The target is 3-isopropylmalate dehydratase from Aquificaceae, and the binder is a small helical protein designed against it.

Target sequence: MKVKGDVVKEILEELKSLPFVEEVYITSPREGADVGLLIKGRGKASERIHDINTAVNSVATSSDNPEEWVFVSWEWEEVEGR
Starting binder sequence: SEKEKRFEEAFEKLVEFMKKKNFPESELVDFIKHVIIAWEILNKDLSEEEILEERIRFLKVYAWNIYNVYPDDPEIPELYEEIRKL

This is the structural model for those sequences.
């Protein structure tokens, strides 16, 4: 069973691998999540939501054991990266 | 229970919102799996009420993640507020 800190580290790595993501910060969780993230990157949130969800869910809730799941709340902040 | 009925109604509304926004089918399937199905299969130590509370918690987190993407949509702010009150 992975510890939740290991899962969070993997989520950060997965998000940072996305070409449009510039920075990811850990923040206060929303609505009872285990971790909160502020994701800064290029583009509109509505254009990025599905790639963000894929990256997060590929790690956060990928296990067959829900005890290993990490509930993630995230926020998006558009930045001018070139 | 009344709380369970409100949860089910809010869950269905959020699924309908996701469909209106053309969410990929894989995300809809993951949402249903994570909120509904997995808790019934893998949760041998929780009571029915504890399972409902975990479902509600996950629904609230999902609703927040969607709301922060579409804060100006005419439907999602009211639905998010309904979900937060569960």
């Amino acid at each position: 069973m992975k510890v939740k800190g290991d899962v969070v580290k993997e989520i950060l790595e997965e998000l940072k691998s996305l070409p449009f993501v510039e920075e990811v910060y850990i923040t206060s969780p929303r609505e009872g999540a285990d971790v909160g993230l502020l994701i800064k990157g290029r583009g509109k949130a509505s254009e990025r939501i599905h790639d963000i969800n894929t990256a997060v869910n590929s790690v956060a809730t990928s296990s067959d054991n829900p005890e290993e799941w990490v509930f993630v709340s995230w926020e998006w902040e558009e930045v001018e990266g070139r | 229970s009344e709380k369970e009925k409100r949860f089910e109604e809010a869950f269905e509304k959020l699924v309908e919102f996701m469909k209106k926004k053309n969410f990929p089918e894989s995300e809809l399937v993951d949402f249903i799996k994570h909120v509904i199905i997995a808790w019934e299969i893998l949760n041998k130590d929780l009571s029915e009420e504890e399972i409902l509370e975990e479902r509600i918690r996950f629904l609230k987190v999902y609703a927040w993640n969607i709301y922060n993407v579409y804060p100006d949509d005419p439907e999602i702010p009211e639905l998010y507020e309904e979900i937060r009150k569960l």

Every structure and every gain or loss in binding described here was computed by a model judging predicted interfaces; nothing was measured at the bench.

The first design took the starting binder as the baseline and made two swaps, Pro24 to Ile and Arg57 to Gln. Pro24, in a loop of the binder, rested against the target's His50. Arg57, in the binder's third helix, formed a salt bridge with the target's Asp34 and hydrogen-bonded to the backbone of its Gly32. Together, these swaps within the binding region were predicted to disfavor binding to the target, so the baseline stayed as it was. Ile24 left His50 and made only slight contact with the target's Thr54, while Gln57 hydrogen-bonded to the backbone of the target's Glu31. The binder's Lys33 also came up against the target's Trp69. Glutamine is uncharged and cannot replace a salt bridge, which may have contributed, but this design cannot separate that loss from the change at position 24.

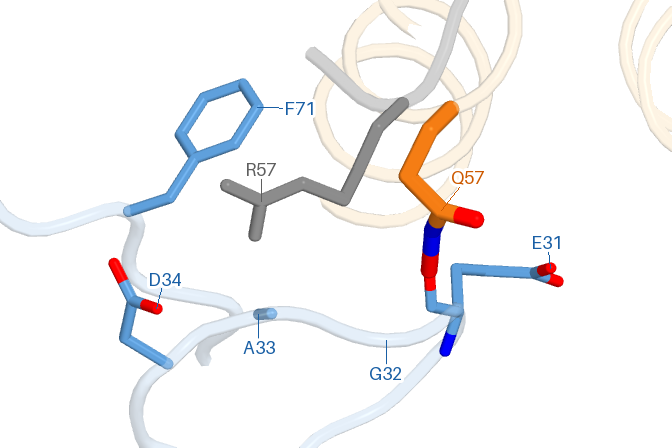
Arg57 to Gln in the binder, with the old side chain in gray, the new one in orange, and the target's Glu31, Gly32, Ala33, Asp34 and Phe71 in blue. Only one of the repeated predictions is pictured each time, with dashes for its possible hydrogen bonds; only those that persist from model to model count as bonds in the text.

The second design swapped Glu27 to Ala. Glu27 sits in the binder's second helix, where it hydrogen-bonded with the target's His50 and Asn53 and lay against His50. With alanine installed, the binder was predicted to be an inferior one, and the baseline was kept. Ala27 had only a faint touch on His50. New contacts appeared nearby: the binder's Asp30 hydrogen-bonded with the target's Asn57, His34 reached that same asparagine, and Leu42 met the target's Asp64. These did not make up the difference in the prediction. The likely reason is simple: alanine's small, nonpolar side chain cannot form the hydrogen bonds that glutamate made.

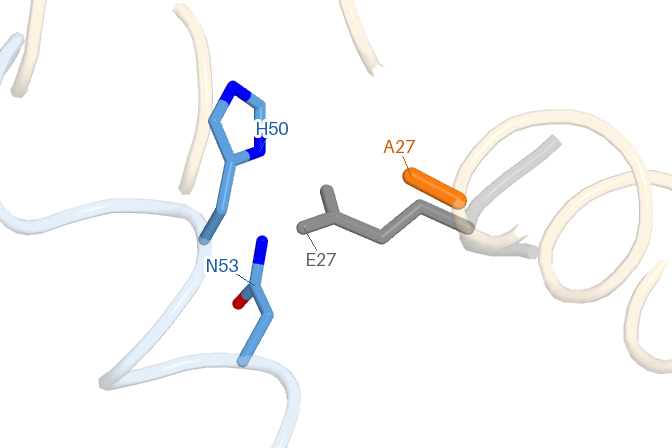
Glu27 to Ala in the binder, shown with the target's His50 and Asn53.

The third design changed the baseline by Leu42 to Pro and Arg57 to Gly. Leu42, in the second helix, lay against the target's Asn65 and Pro66, and Arg57 held the contacts with Asp34 and Gly32 already described. What followed for predicted binding was severe impairment, and neither swap was carried forward. Pro42 had no lasting contact with the target, Gly57 only grazed Glu31 and Gly32, and the binder's Val61 lost its contact with Glu31. Two anchoring side chains had been cut back at once, and proline tends to disrupt a helix as well, so the size of the drop is unsurprising. How much each swap contributed remains unknown.

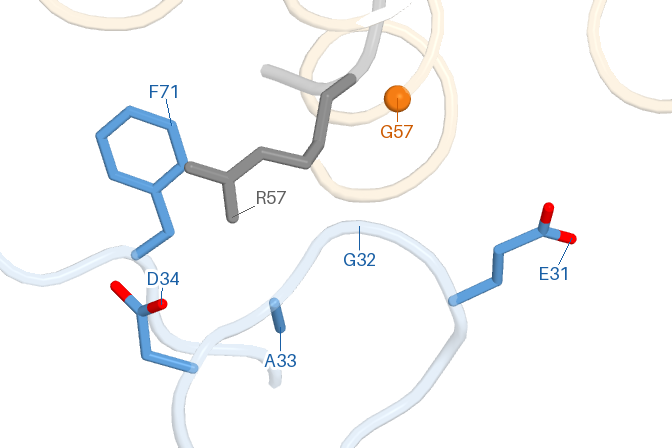
Arg57 to Gly in the binder, shown with the target's Glu31, Gly32, Ala33, Asp34 and Phe71.

The fourth design swapped Tyr80 to Ser. Tyr80, in the binder's fourth helix, both hydrogen-bonded with the target's Glu31 and lay against it. According to the structural model, the swap left binding to the target about unaffected, and the baseline stood. That is notable given the contacts lost. Ser80 no longer held the target, the neighboring Arg84 gave up its salt bridge with Glu31, and the binder's Asn68 lost its hydrogen bonds to the backbone of the target's Trp74 and Trp76. The binder's Trp64 did move onto Glu31, which may have compensated in part, but the contacts do not fully explain the neutral result.

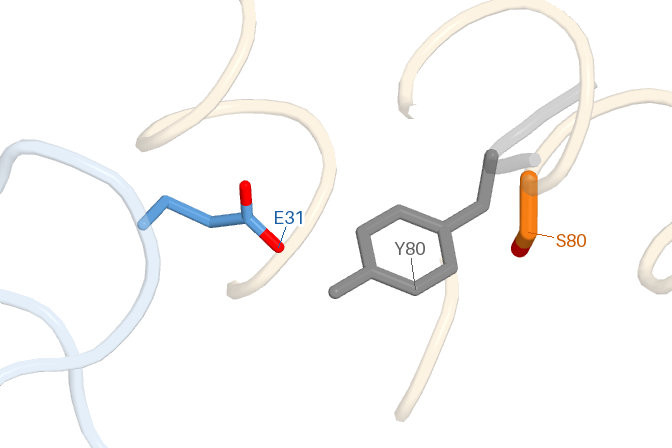
Tyr80 to Ser in the binder, shown with the target's Glu31.

The fifth design swapped Glu54 to Tyr. Glu54 lies in the third helix and had no steady contact with the target. This swap, at the margin of the binding region, was predicted to have a roughly neutral influence on binding, and it was not kept. Tyr54 made only slight contact with the target's Phe71. A large aromatic side chain can add to an interface only where it finds a surface to cover, and here it seems to have found very little.

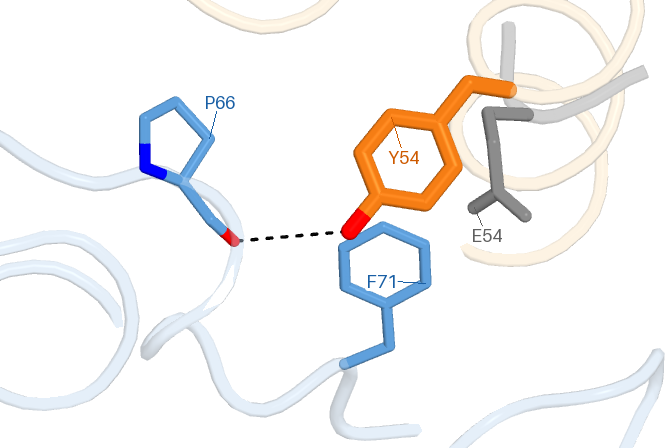
Glu54 to Tyr in the binder, shown with the target's Pro66 and Phe71.

The sixth design returned to Tyr80, this time swapping it to Gly. The old residue's hydrogen bond and its contact with the target's Glu31 were again at stake. With glycine installed, the binder was predicted to be an inferior one, and the baseline did not change. Gly80 did not hold the target, Arg84 again lost its salt bridge with Glu31, and Asn68 lost its hydrogen bond to the backbone of Trp76. Trp64 again moved onto Glu31, but it lost its hydrogen bond to the backbone of Trp74. Serine had also removed the tyrosine's contacts, at no clear cost, so their loss alone does not account for this result. One possible inference is that glycine, the most flexible residue, loosened the helix.

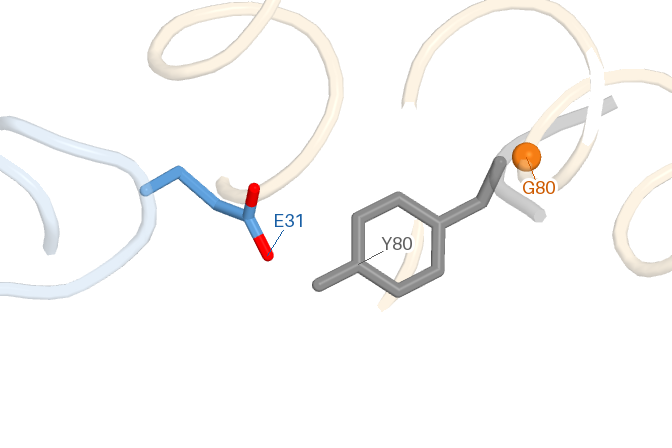
Tyr80 to Gly in the binder, shown with the target's Glu31.

The seventh design made two swaps, His34 to Asn in the second helix and Phe58 to Tyr in the third. His34 hydrogen-bonded with the target's Thr61 and lay against Thr61 and Trp69, while Phe58 lay against the target's Phe71. What followed from this pair was a predicted enhancement of binding, and both swaps were carried into a new baseline. The contacts hardly changed. Asn34 kept the hydrogen bond to Thr61 and the contact with Trp69, and Tyr58 still covered Phe71. The contacts therefore do not explain the gain, and the pair cannot show which swap mattered more. What can be said is that both new side chains preserved what the old ones did.

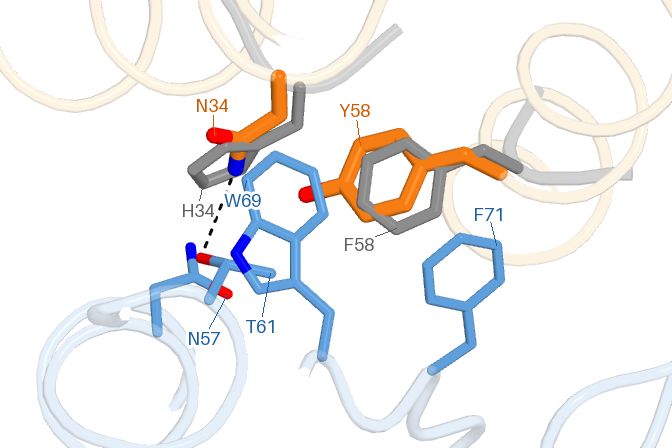
His34 to Asn and Phe58 to Tyr in the binder, shown with the target's Asn57, Thr61, Trp69 and Phe71.

The eighth design, built on that new baseline, swapped Val61 to Pro. Val61 sits in the third helix, against the target's Glu31, Ala33 and Ser73. According to the structural model, this left binding to the target about the same, and the baseline was retained. Pro61 touched the same three target residues. Nearby, however, Arg57 lost its hydrogen bond to the backbone of Gly32 and its contact with that glycine, and Lys60 came away from Glu31. Proline is a compact, nonpolar residue like valine, which may be why the local contacts survived. Since proline usually fits poorly inside a helix, this neutral prediction deserves some caution.

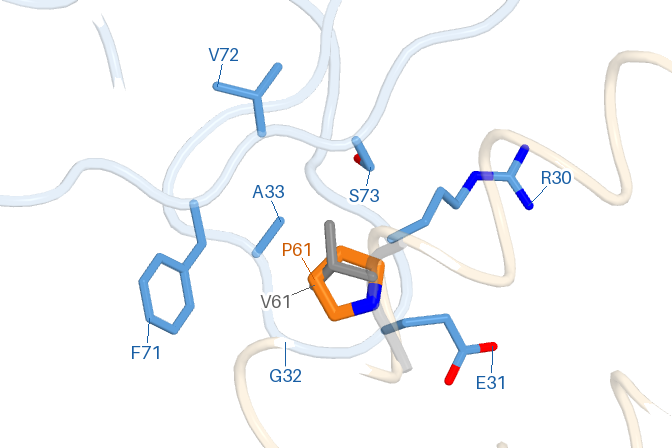
Val61 to Pro in the binder, shown with the target's Arg30, Glu31, Gly32, Ala33, Phe71, Val72 and Ser73.

The ninth design swapped Leu46 to Tyr. Leu46 lies in a loop of the binder and had no steady contact with the target. This swap was predicted to favor binding, and Tyr46 joined the baseline. The new side chain hydrogen-bonded with the target's Glu67 and lay against it, and the binder's Ile41 gained a contact with the target's Asn65. The probable reason is that tyrosine brought both a polar hydroxyl group and a broad ring to a spot where leucine had offered the target nothing.

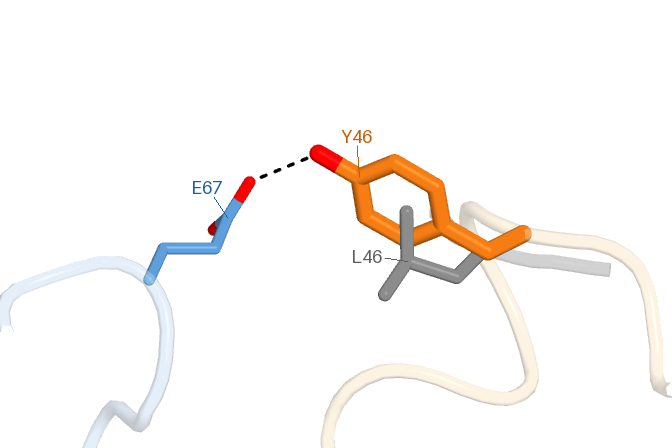
Leu46 to Tyr in the binder, shown with the target's Glu67.

The tenth design swapped Tyr62 to Gln. Tyr62, in the third helix, had only light contact with the target's Asn53 and Asn57. With glutamine installed, the binder was predicted to be a superior one, and Gln62 entered the baseline. Yet the interface gained nothing obvious. Gln62 just reached the target's Val72, and Ile41 lost the contact with Asn65 that it had recently made. The contacts offer no explanation for this improvement, and it is better to leave it open than to invent one.

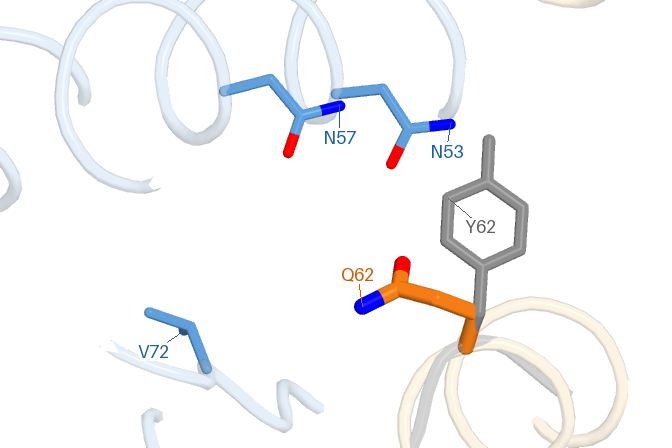
Tyr62 to Gln in the binder, shown with the target's Asn53, Asn57 and Val72.

The eleventh design made two swaps, Phe23 to Tyr and Tyr58 to Leu. Phe23, in a loop, lay against the target's Ile49 and His50. Tyr58, by now, covered both Trp69 and Phe71 of the target. The binder was changed at both places, and what followed was a predicted impairment, so the baseline kept Phe23 and Tyr58. Tyr23 held the same two target residues as before, but Leu58 kept only Phe71 and lost Trp69. The binder's Asn65 also lost its contact with the target's Ser73. Leucine has no aromatic ring to set against the target's tryptophan, which is a plausible part of the cause, though the swap at position 23 cannot be ruled out.

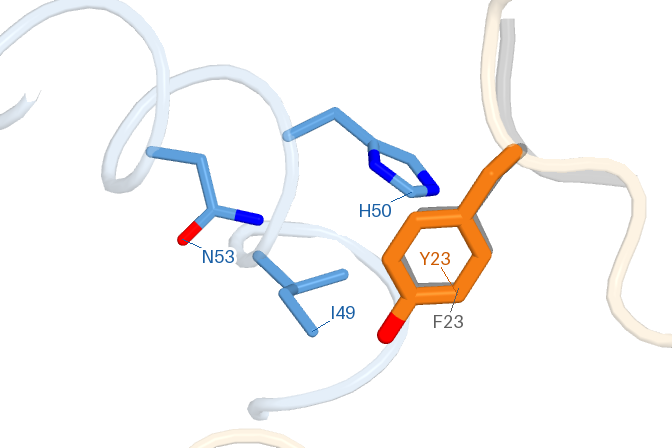
Phe23 to Tyr in the binder, shown with the target's Ile49, His50 and Asn53.

The twelfth design combined Glu54 to Leu with Arg57 to Gln. Glu54 touched the target's Phe71 only lightly, while Arg57 kept its salt bridge with Asp34, its hydrogen bond to the backbone of Gly32, and contacts with Gly32 and Phe71. According to the structural model, the pair left binding about unaffected, and the baseline stayed as it was. Leu54 still had only a light touch on Phe71. Gln57 remained against Phe71 and hydrogen-bonded to the backbone of Glu31, but the salt bridge was gone, as was Asn34's hydrogen bond to Thr61. Glutamine's remaining polar contact may have softened the loss of charge, though a small benefit from Leu54 could also be hidden in the result.

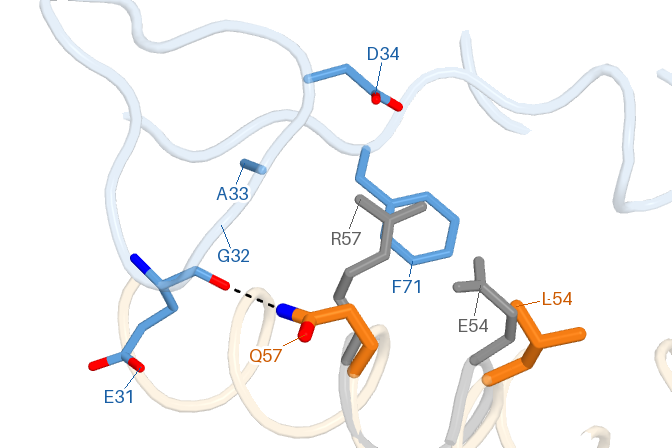
Arg57 to Gln and Glu54 to Leu in the binder, shown with the target's Glu31, Gly32, Ala33, Asp34 and Phe71.

The thirteenth design swapped Trp64 to Val. Trp64, in the third helix, lay against the target's Arg30 and Glu75 and hydrogen-bonded to the backbone of Trp74. This swap within the binding region was predicted to have a roughly neutral influence, and tryptophan stayed in the baseline. Val64 kept Arg30, exchanged Glu75 for Glu31, and could not form the side-chain hydrogen bond. Asn34 lost its bond to Thr61 as well. So large a reduction in size might be expected to cost more, and the contacts do not show why it did not.

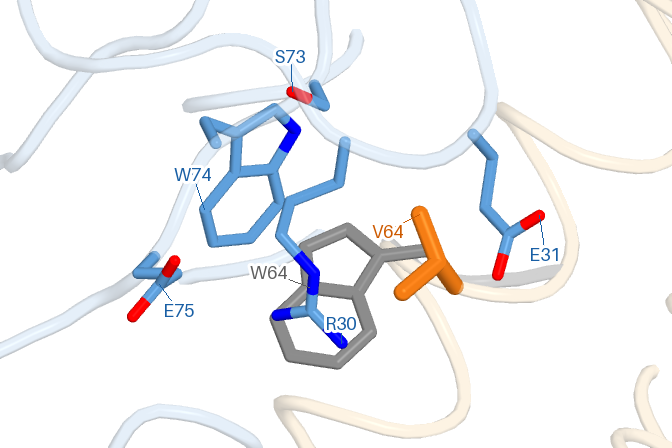
Trp64 to Val in the binder, shown with the target's Arg30, Glu31, Ser73, Trp74 and Glu75.

The fourteenth design swapped Leu42 to Arg. Leu42 now lay against the target's Pro66 and Glu67. With arginine installed, the binder was predicted to be an inferior one, and leucine was kept. The new contacts looked attractive on paper: Arg42 formed a salt bridge with Glu67, hydrogen-bonded with Asn65, and stayed against Pro66. Meanwhile Tyr58 lost its contact with Trp69. A likely reading is that placing a charged side chain in a partly greasy site cost more than the new polar contacts returned.

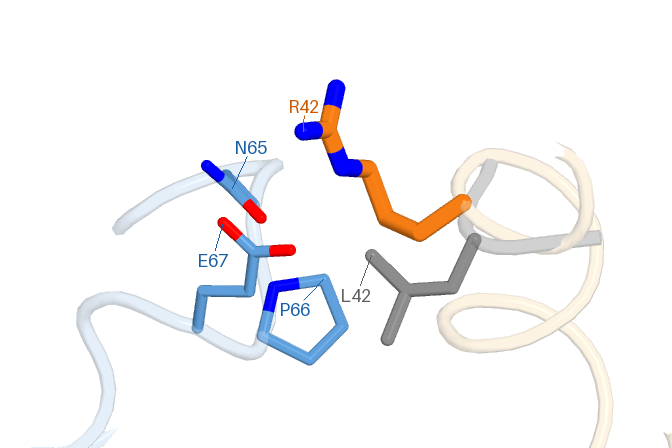
Leu42 to Arg in the binder, shown with the target's Asn65, Pro66 and Glu67.

The fifteenth design swapped Ile41 to Ser. Ile41 sits beside Leu42 in the second helix and lay against the target's Pro66. What followed for predicted binding was no clear net effect, and the baseline was unchanged. Ser41 had no steady contact with the target. Serine is smaller and more polar than isoleucine, so losing the contact makes sense, and the neutral outcome suggests that the contact was worth little.

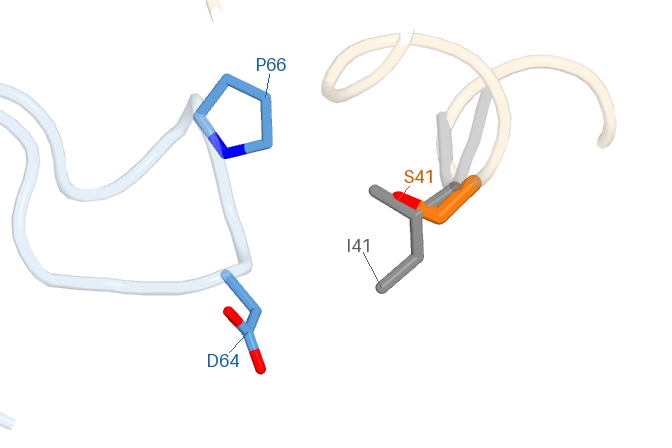
Ile41 to Ser in the binder, shown with the target's Asp64 and Pro66.

The sixteenth design tried the same position with a milder swap, Ile41 to Val, and the contact with Pro66 was again the one at risk. According to the structural model, binding to the target was once more about unaffected, and isoleucine remained. Val41 made only marginal contact with Asp64 and Asn65. Valine is slightly smaller than isoleucine but just as nonpolar. Since neither it nor serine shifted the prediction, this position appears tolerant.

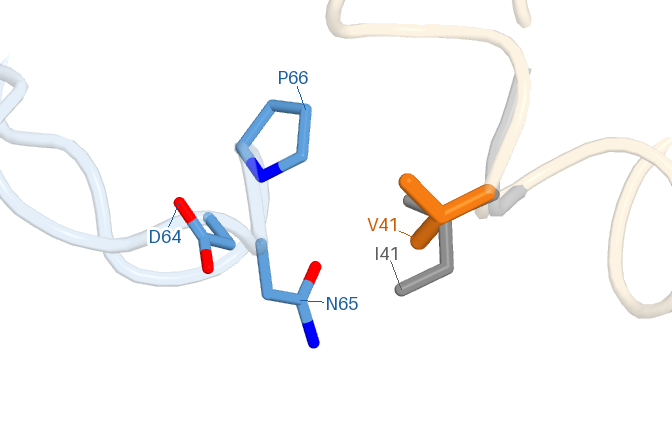
Ile41 to Val in the binder, shown with the target's Asp64, Asn65 and Pro66.

The seventeenth design swapped Tyr58 to Glu. Tyr58 lay against the target's Trp69 and Phe71. The swap was predicted to disfavor binding strongly, and the baseline kept its tyrosine. Glu58 still touched both aromatic residues, while Asn65 lost its contact with Ser73. Contact alone was evidently not enough. The probable reason is that a negative charge is a poor partner for two aromatic side chains, where tyrosine's ring is a good one.

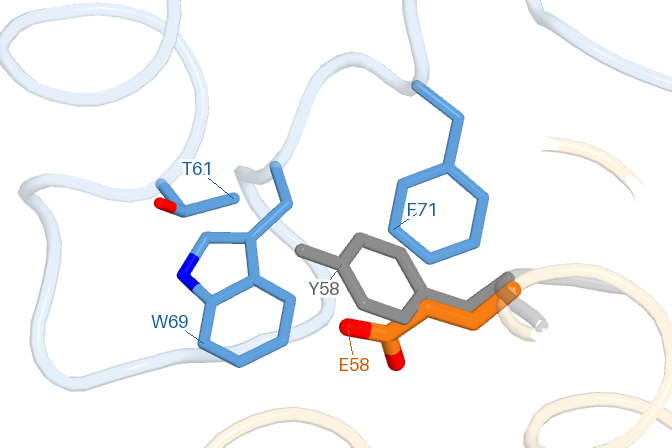
Tyr58 to Glu in the binder, shown with the target's Thr61, Trp69 and Phe71.

The best design overall was therefore the baseline set by Tyr62 to Gln. It carried Asn34, Tyr46, Tyr58 and Gln62, and it was predicted to bind far better than the starting binder.

Final binder sequence: SEKEKRFEEAFEKLVEFMKKKNFPESELVDFIKNVIIAWEILNKDYSEEEILEERIRYLKVQAWNIYNVYPDDPEIPELYEEIRKL

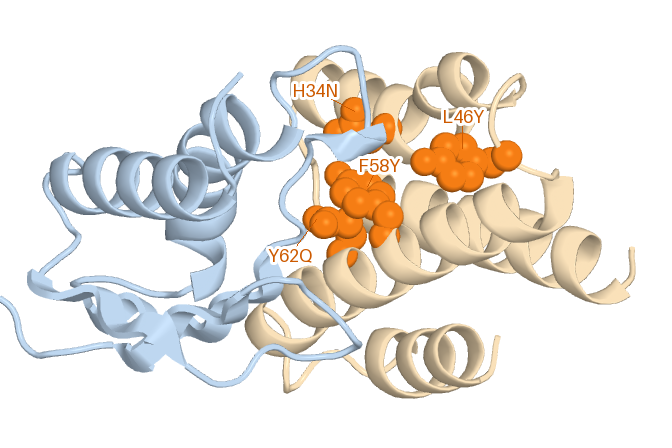
The whole final complex, with the target in pale blue, the binder in pale orange, and the side chains that differ from the start as orange spheres.

What does this target want from a binder? The predictions favor an aromatic side chain at position 58, set against the target's Trp69 and Phe71. Glutamate there was strongly disfavored, and leucine did poorly in a pair. They favor a nonpolar residue such as leucine at 42, beside Pro66; arginine was worse despite its salt bridge, and proline belonged to a pair that failed badly. They favor glutamate at 27, hydrogen-bonding with His50 and Asn53, and tyrosine at 46, reaching Glu67.

Other positions call for less certainty. Arg57 pairs well with Asp34, but glutamine there appeared in one weaker design and one neutral one, so arginine looks sensible rather than proven essential. Asparagine at 34 keeps the bond to Thr61, though its benefit was never separated from that of Tyr58. Glutamine at 62 was favored for reasons the contacts do not reveal. Positions 41, 54, 61 and 64 tolerated the swaps tried, and position 80 accepted serine but not glycine. Val69 and Asn65 touch the target in the final model, but neither was tested.

The things to avoid, then, are charge against the target's aromatic and proline surface, the loss of Glu27's polar group, and glycine at position 80. The broader lesson is that a new contact is not always a gain: Tyr46 filled an empty spot and was favored, whereas Arg42 made new polar contacts in place of a good nonpolar one and was not.